# Antibody Fv variants against a DUF3509 domain-containing protein

Target sequence: MSIQHRTQDAIRTLTAAFAPFDCLIQATRKGNFSFTIVDQHGVACHSERLYPEQYDDSGKMEEVINRVRKKTLAA

Starting Fv, with heavy (H:) and light (L:) chains each numbered sequentially: VH: QVQLVQSGAEVKKPGASVKVSCKASGYYAHGNIIHWVRQAPGQGLEWMGWISPSSGITNYAQKVQGRVTMTADTSTSTAYMDLRSLRSDDTAVYYCARFRFREGDSVWGQGTTVTVSS VL: DIVMTQTPLSLSVTPGQPASISCKSSQSFLEFYGPNSLYWYLQKPGQPPQLLIYEVSKRASGVPDRFSGSGSGTDFTLKISRVEAEDVGIYYCMQALQLPLTFGQGTKVEIK

Folding the sequences together gives this model.
Amino acid sequence: MSIQHRTQDAIRTLTAAFAPFDCLIQATRKGNFSFTIVDQHGVACHSERLYPEQYDDSGKMEEVINRVRKKTLAA
Amino acid sequence: QVQLVQSGAEVKKPGASVKVSCKASGYYAHGNIIHWVRQAPGQGLEWMGWISPSSGITNYAQKVQGRVTMTADTSTSTAYMDLRSLRSDDTAVYYCARFRFREGDSVWGQGTTVTVSS
Amino acid sequence: DIVMTQTPLSLSVTPGQPASISCKSSQSFLEFYGPNSLYWYLQKPGQPPQLLIYEVSKRASGVPDRFSGSGSGTDFTLKISRVEAEDVGIYYCMQALQLPLTFGQGTKVEIK
């Protein structure tokens, strides 16, 4: 699967995991991307850059999502 | 409901700087991400970047990277856009905006006209 | 950057007649999460833009049902079933799939 497809799959996973919060994405050609989770009031809750070595590993991706969920959904 | 009120019109010479303010007020106004969008006369809309007032994180459009600084003062709920090394093609109306994309909400300031001429 | 291309750039409509505006993206929304990140704005003369349609087809609060949006992939359409005088202005599509946010060139709608 191409880097483009894997990056889009990772973005899809993040966006679904944090619905209905906005997920602002800035992607690069190398498959790196930054995401910012924005709460229902328009406040940025979290920002992070992800790399293929993180989102290609389901365990690391799950750890990222869980960590960010605790930070954003605990509020 | 959030309202965005911007500073008044500016006339500048090439090479100068301009700093536009955007004050947020109303229910849940504090800490909102503020986007900046400009519109040259008779032209379309061009996104310039955004700032998170609570964290200070910014993201700038490539076209203005290096010439723009976005800041915020959380105590006054005011965001600022400082554009330096002005050129005549920076003449535009500058808007601040708050978007909630999944909520279908869009709040814009009234716009600030910046005219750059010799 | 994702380029949004609108057609037509100008439209002159008899009051009460339909209008249709096309927006085409340089990248398929199916390659990104959510074909939903397509938006339509109206900028009336002398005003900031106002949101009409979000996520392709959902009307923003207070927007009359004569406005509808549709589309997928690269091709999106805004329709006004019966144009009224208050609908005059410039219509923009916008994508929020990824930064930078990008707008179409605009379609000026006038009453003839």

All structures were modelled, so every effect on binding is a prediction rather than a measurement.

## CDR-H3 and the flanking loops

Design 1, H:Arg102Ser, was predicted to leave binding essentially unchanged from the starting Fv, which remained the reference. In CDR-H3, arginine had hydrogen-bonded to the backbone of target Thr15 and Phe21 and rested against Ala19 and Pro20. Serine kept the main-chain bond to target Asp22 and formed new hydrogen bonds to Asp22 and the Pro20 backbone, which may have compensated.

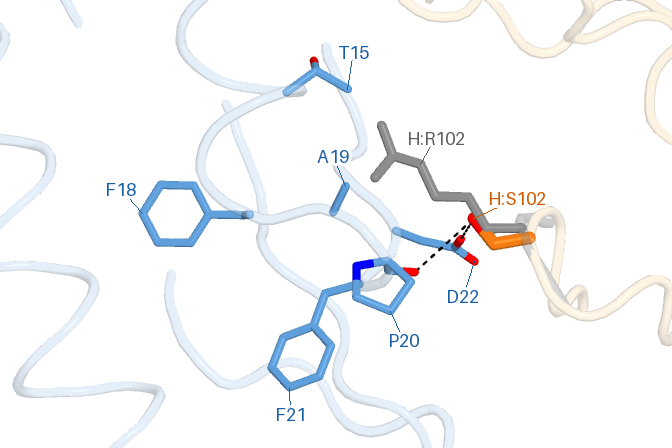
H:Arg102Ser, with the old side chain in gray, the new in orange and target residues, including Thr15, Pro20 and Asp22, in blue. In every panel, a dashed line is a polar contact in that particular model; only those that persist from model to model count as bonds in the text.

Design 2 combined H:Tyr28Phe, H:Ile33Glu and H:Arg102Leu and was predicted to diminish binding. In the reference, CDR-H1 placed H:Tyr28 against target His41 and H:Ile33 against Val38 and Ala44. The variant could not be placed reliably. A carboxylate on that nonpolar patch or the loss of arginine's hydrogen bonds could have been costly, but the effects were not separated.

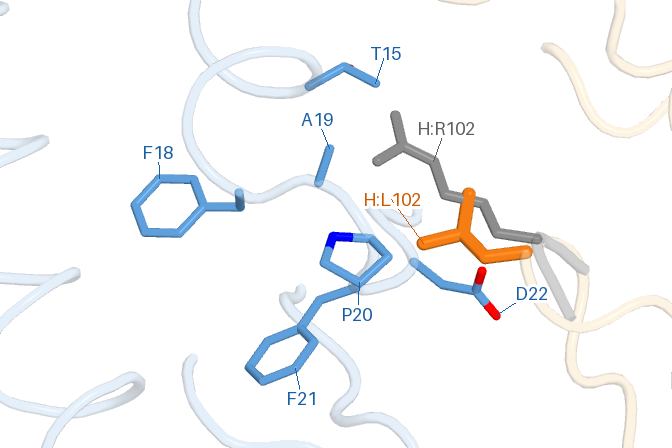
H:Arg102Leu overlaid on the reference pose, near target Thr15, Pro20 and Asp22.

In design 3, H:Arg100Asn was predicted to diminish binding. This CDR-H3 arginine had hydrogen-bonded to the backbone of target Gln40 and lain against His41. Asparagine may be too short to reach that loop, although the model was too uncertain to show its contacts.

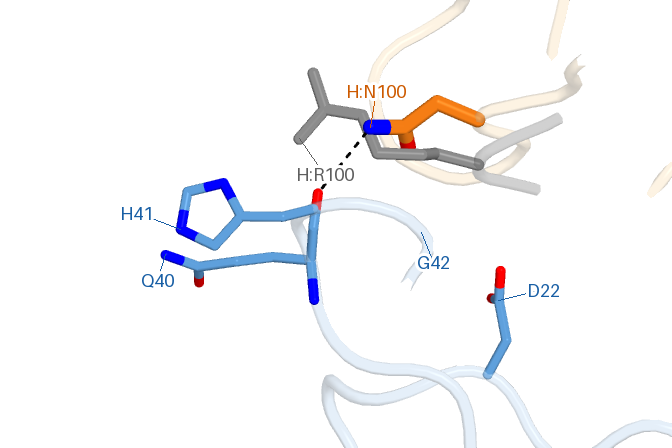
H:Arg100Asn beside target Asp22, Gln40, His41 and Gly42.

Design 4 carried H:Arg102Met, for which diminished binding was predicted. No dependable arrangement of the complex emerged. Methionine retains much of arginine's length but cannot donate side-chain hydrogen bonds, so the contrast with serine suggested that these bonds mattered more than size.

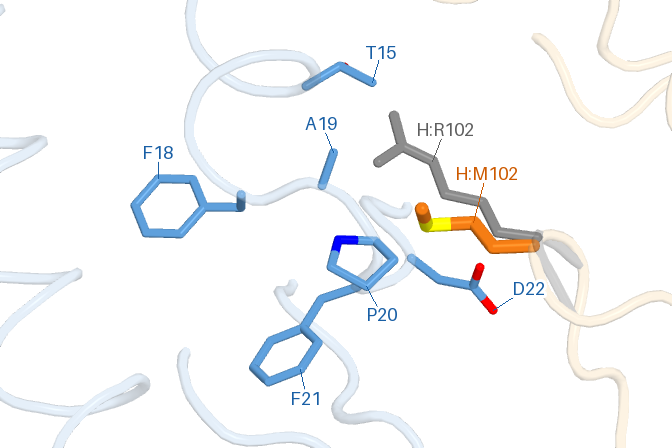
H:Arg102Met superimposed on the reference pose, with target Thr15, Ala19 and Phe21.

H:Arg100Ser, in design 5, was predicted to diminish binding. Its contacts could not be assigned with confidence. Although serine had sufficed at H:102, here it probably could replace neither arginine's reach to target Gln40 nor its broad contact with His41.

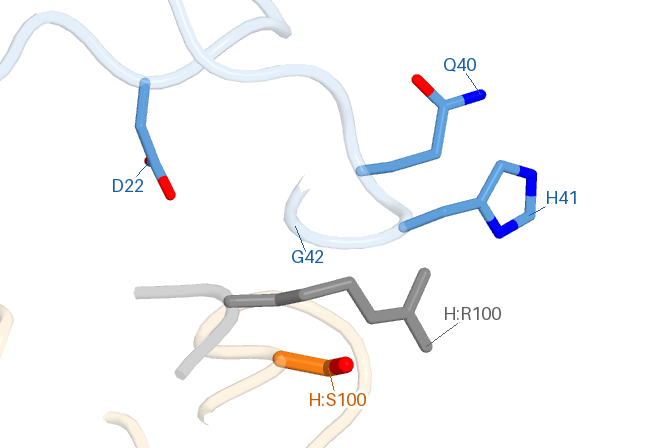
H:Arg100Ser near target Gln40, His41 and Gly42.

Together, H:Gly31Leu, H:Arg102Tyr and L:Tyr33Glu in design 6 were predicted to diminish binding. H:Gly31 had only grazed target Gly42, Val43 and Ala44, while L:Tyr33 had leaned on helical Arg12 and Ala16. Added heavy-chain bulk, lost arginine bonds and removal of the light-chain ring were all plausible causes, which the uncertain model could not distinguish.

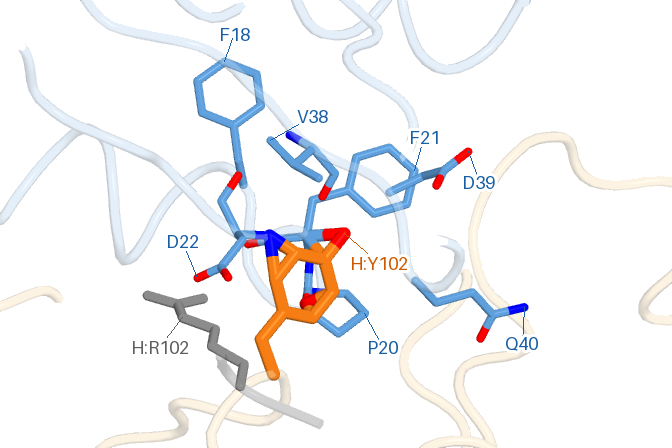
H:Arg102Tyr with target Pro20, Phe21, Asp22 and Gln40.

Design 7 introduced H:Arg100Tyr and was predicted to diminish binding. An aromatic ring could in principle stack on target His41, but no reliable geometry supported this. Alongside asparagine and serine, the result suggested a need for arginine's long, flexible, positively charged hydrogen-bond donor.

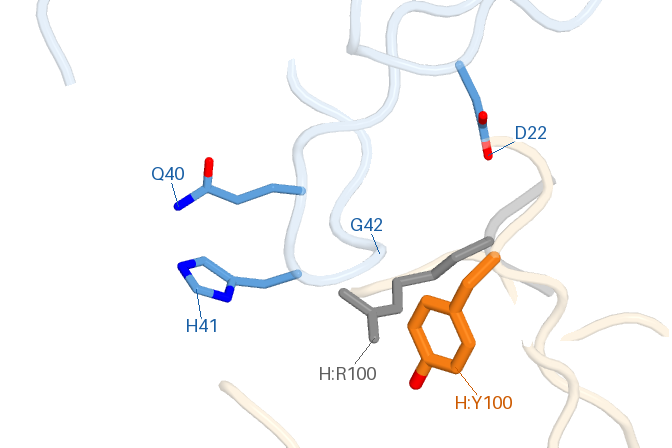
H:Arg100Tyr overlaid on the reference pose, beside target Gln40 and His41.

## CDR-L3 and the target strand at Ile25

In design 8, L:Gln98Leu was predicted to boost binding greatly, and this variant became the reference. Both side chains lay against target Ile25, but leucine offers a wholly nonpolar surface that probably suited this strand residue better than an amide. Neighbouring L:Leu99, already paired with Ile25 through the backbone, also gained contact with target Leu24.

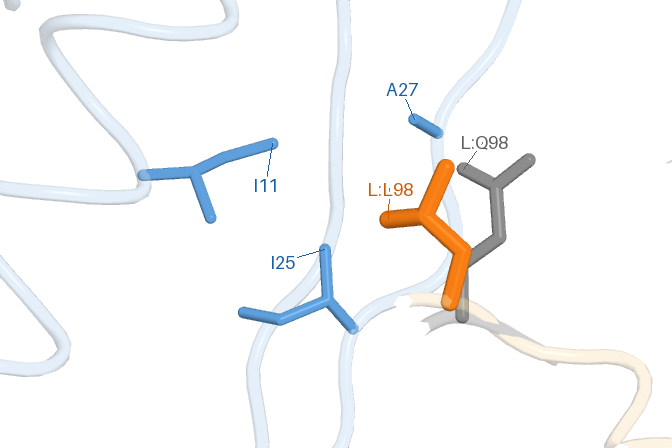
L:Gln98Leu among target Ile11, Ile25 and Ala27.

## CDR-H1, CDR-H2 and CDR-L1

Design 9 added H:Asn32Leu, H:Ile57Glu and L:Phe32Asn, which jointly were predicted to boost binding and were all carried into the new reference. At H:32, a hydrogen bond to the target His41 backbone gave way to packing against Gly42. In CDR-H2, glutamate hydrogen-bonded to target Ser47, which isoleucine had scarcely reached. L:Asn32 lost the phenylalanine's contact with target Gln8 and found no stable partner. H:Arg100 also lost contact with target Gly42, and L:Glu31 its backbone hydrogen bond to Arg12. The gains apparently outweighed the losses, but no single mutation could be credited.

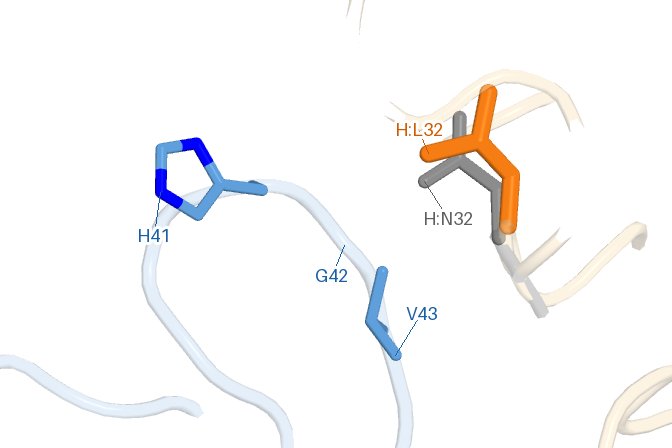
H:Asn32Leu next to target His41, Gly42 and Val43.

A boost in binding was predicted for design 10, H:Ile33Leu, which became the reference in turn. Leucine preserved the backbone pairing with target Gly42 and the contact with Ala44, while exchanging Val38 for Leu24. Because the two residues are isomers, the benefit probably came from shape, with branching farther from the backbone fitting this nonpolar patch better.

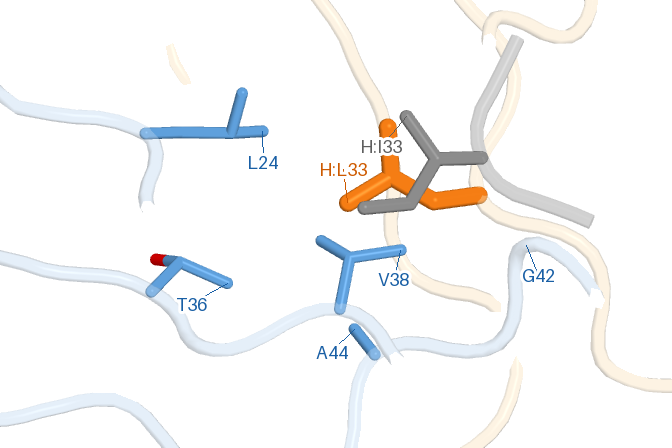
H:Ile33Leu with target Leu24, Val38, Gly42 and Ala44.

## CDR-H3 and the target loops at Pro20 and Gln40

Design 11, H:Glu103Tyr, had no appreciable predicted effect on binding and was not retained. Glutamate had both touched and hydrogen-bonded to target Gln40. Tyrosine gave up the bond but lay against Pro20 as well as Gln40, seemingly an even trade.

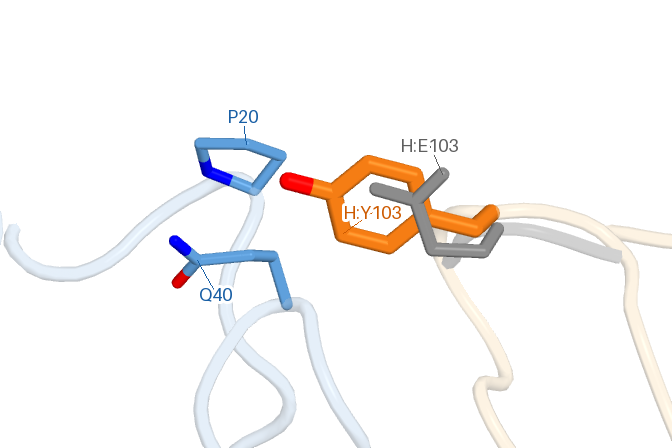
H:Glu103Tyr beside target Pro20 and Gln40.

H:Arg102Glu, in design 12, was predicted to diminish binding sharply. The complex could not be modelled with confidence. Glutamate cannot donate the hydrogen bonds that arginine made to the backbone of target Thr15 and Phe21, and its charge may also have repelled nearby Asp22.

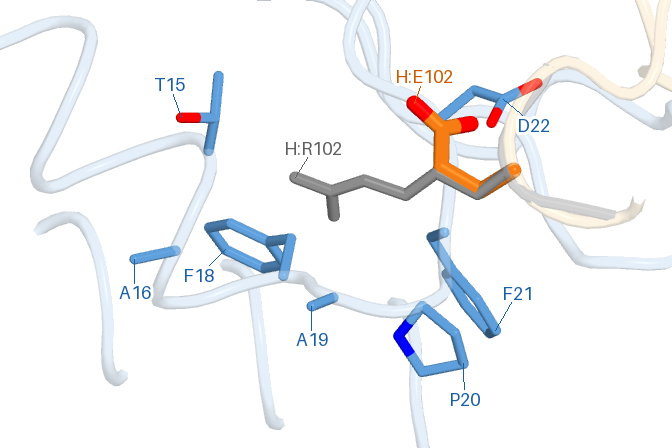
H:Arg102Glu superimposed on the reference pose, near target Thr15, Phe21 and Asp22.

With H:Phe99Leu in design 13, predicted binding stayed about the same, and the reference was kept. Each residue only brushed target Asp22, so the aromatic ring appeared to contribute little to the interface.

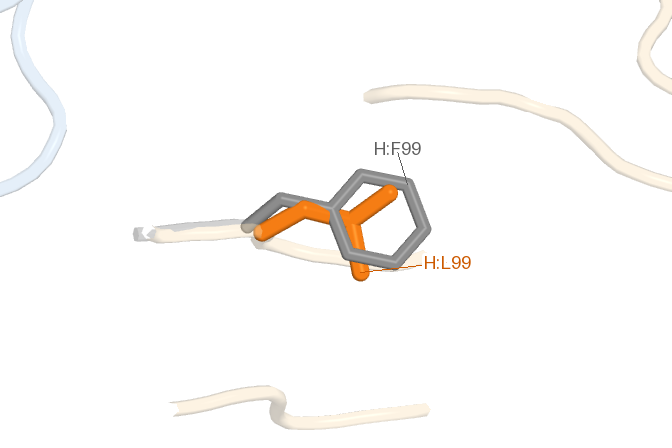
H:Phe99Leu, with no target residue near enough to be drawn.

## Light-chain loops and heavy-chain contacts around the target strands

Design 14 combined H:Gly31Ala, H:Glu57Thr and L:Leu98Ile, with little predicted change in binding, and none was carried forward. Alanine gained contact with target Val43, threonine lost the bond to Ser47, and isoleucine stayed against Ile25. H:Leu33 and H:Trp50 both lost contact with target Leu24. These changes may have cancelled out, or each may have been small.

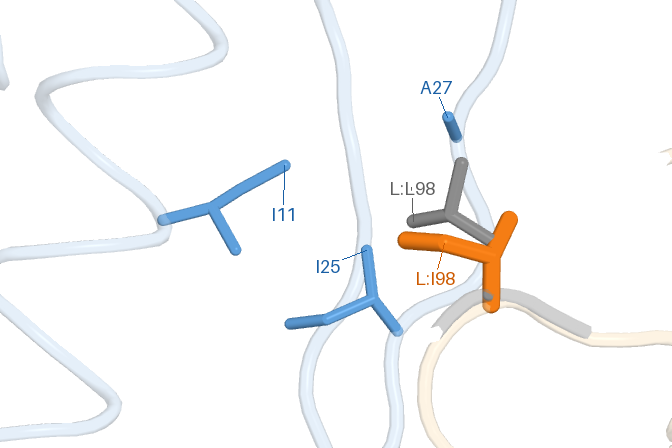
L:Leu98Ile among target Ile11, Ile25 and Ala27.

In design 15, L:Tyr33Phe was predicted to leave binding much as it was, so tyrosine was kept. In this reference, tyrosine made only glancing contact with target Arg12. Phenylalanine settled against that residue, while H:Leu33 lost contact with target Ala44. The hydroxyl thus seemed dispensable.

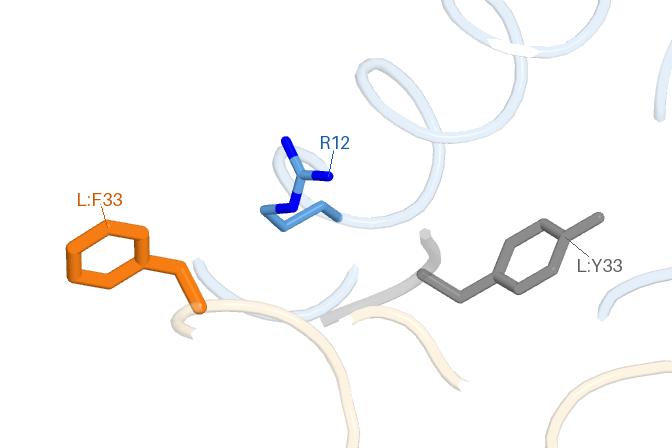
L:Tyr33Phe beside target Arg12, with the reference binder overlaid on the new pose.

Design 16 carried H:His35Leu, H:Arg100Met and L:Leu98Ile and was predicted to diminish binding severely. The Fv adopted a different pose. H:His35 had lightly touched target Leu24 and H:Arg100 had engaged Gln40 and His41, but neither replacement held a stable contact. L:Ile98 left target Ile25 and merely skimmed Ala27 and Thr28. Since L:Ile98 was tolerated in design 14 and other H:Arg100 mutations were unfavorable, loss of the arginine was a likely contributor, although H:His35Leu was never examined alone.

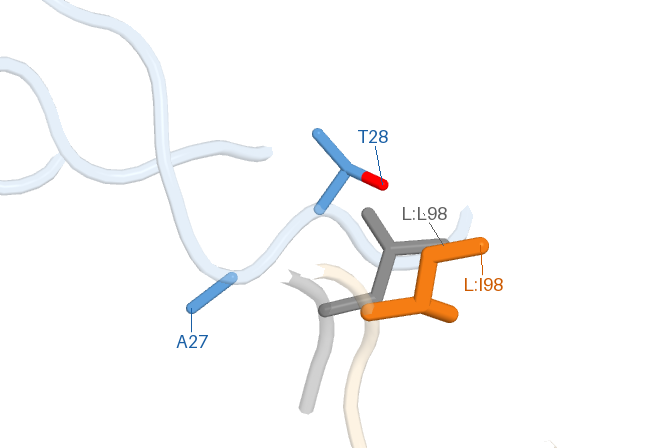
L:Leu98Ile near target Ala27 and Thr28, with the reference binder overlaid on the new pose.

For design 17, H:Glu57His, predicted binding was essentially unaltered, and the reference stood. Histidine lost the hydrogen bond to target Ser47 and made only marginal contact there. This suggested that the bond was not essential and cautioned against attributing the gain in design 9 to it.

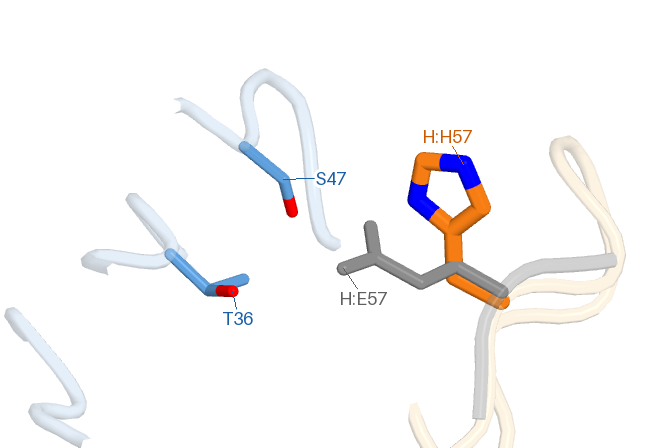
H:Glu57His with target Thr36 and Ser47.

## The interface as a whole

Design 10 was the best overall and was predicted to bind far better than the starting Fv. It carried H:Asn32Leu, H:Ile33Leu, H:Ile57Glu, L:Phe32Asn and L:Gln98Leu, and its interface was modelled with confidence.

Its sequence was: VH: QVQLVQSGAEVKKPGASVKVSCKASGYYAHGLLIHWVRQAPGQGLEWMGWISPSSGETNYAQKVQGRVTMTADTSTSTAYMDLRSLRSDDTAVYYCARFRFREGDSVWGQGTTVTVSS VL: DIVMTQTPLSLSVTPGQPASISCKSSQSFLENYGPNSLYWYLQKPGQPPQLLIYEVSKRASGVPDRFSGSGSGTDFTLKISRVEAEDVGIYYCMQALLLPLTFGQGTKVEIK

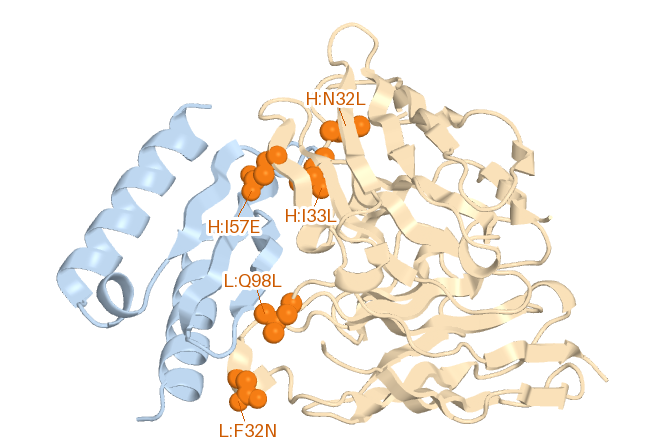
The whole complex, with the target in pale blue, the binder in pale orange and side chains differing from the start as orange spheres.

The predictions favored aliphatic side chains against the target's nonpolar strand residues, chiefly leucine at L:98 on Ile25 and leucine at H:33 on Leu24 and the nearby loop residue Ala44. Backbone hydrogen bonds joined L:Leu99 to target Ile25 and H:Leu33 to Gly42. H:Trp50 and H:Phe101 also covered target Leu24, while H:Asn59 bonded to Gln26 and H:Arg98 to the His41 backbone, although these positions were not varied.

In CDR-H3, the predictions favored hydrogen-bond donors facing the target backbone: arginine at H:100, and arginine or serine at H:102. Positions H:57, H:99, H:103 and L:33 accepted the single mutations tried. The changes to avoid were replacing H:Arg100 and placing a nonpolar or, especially, an acidic side chain at H:102, beside target Asp22.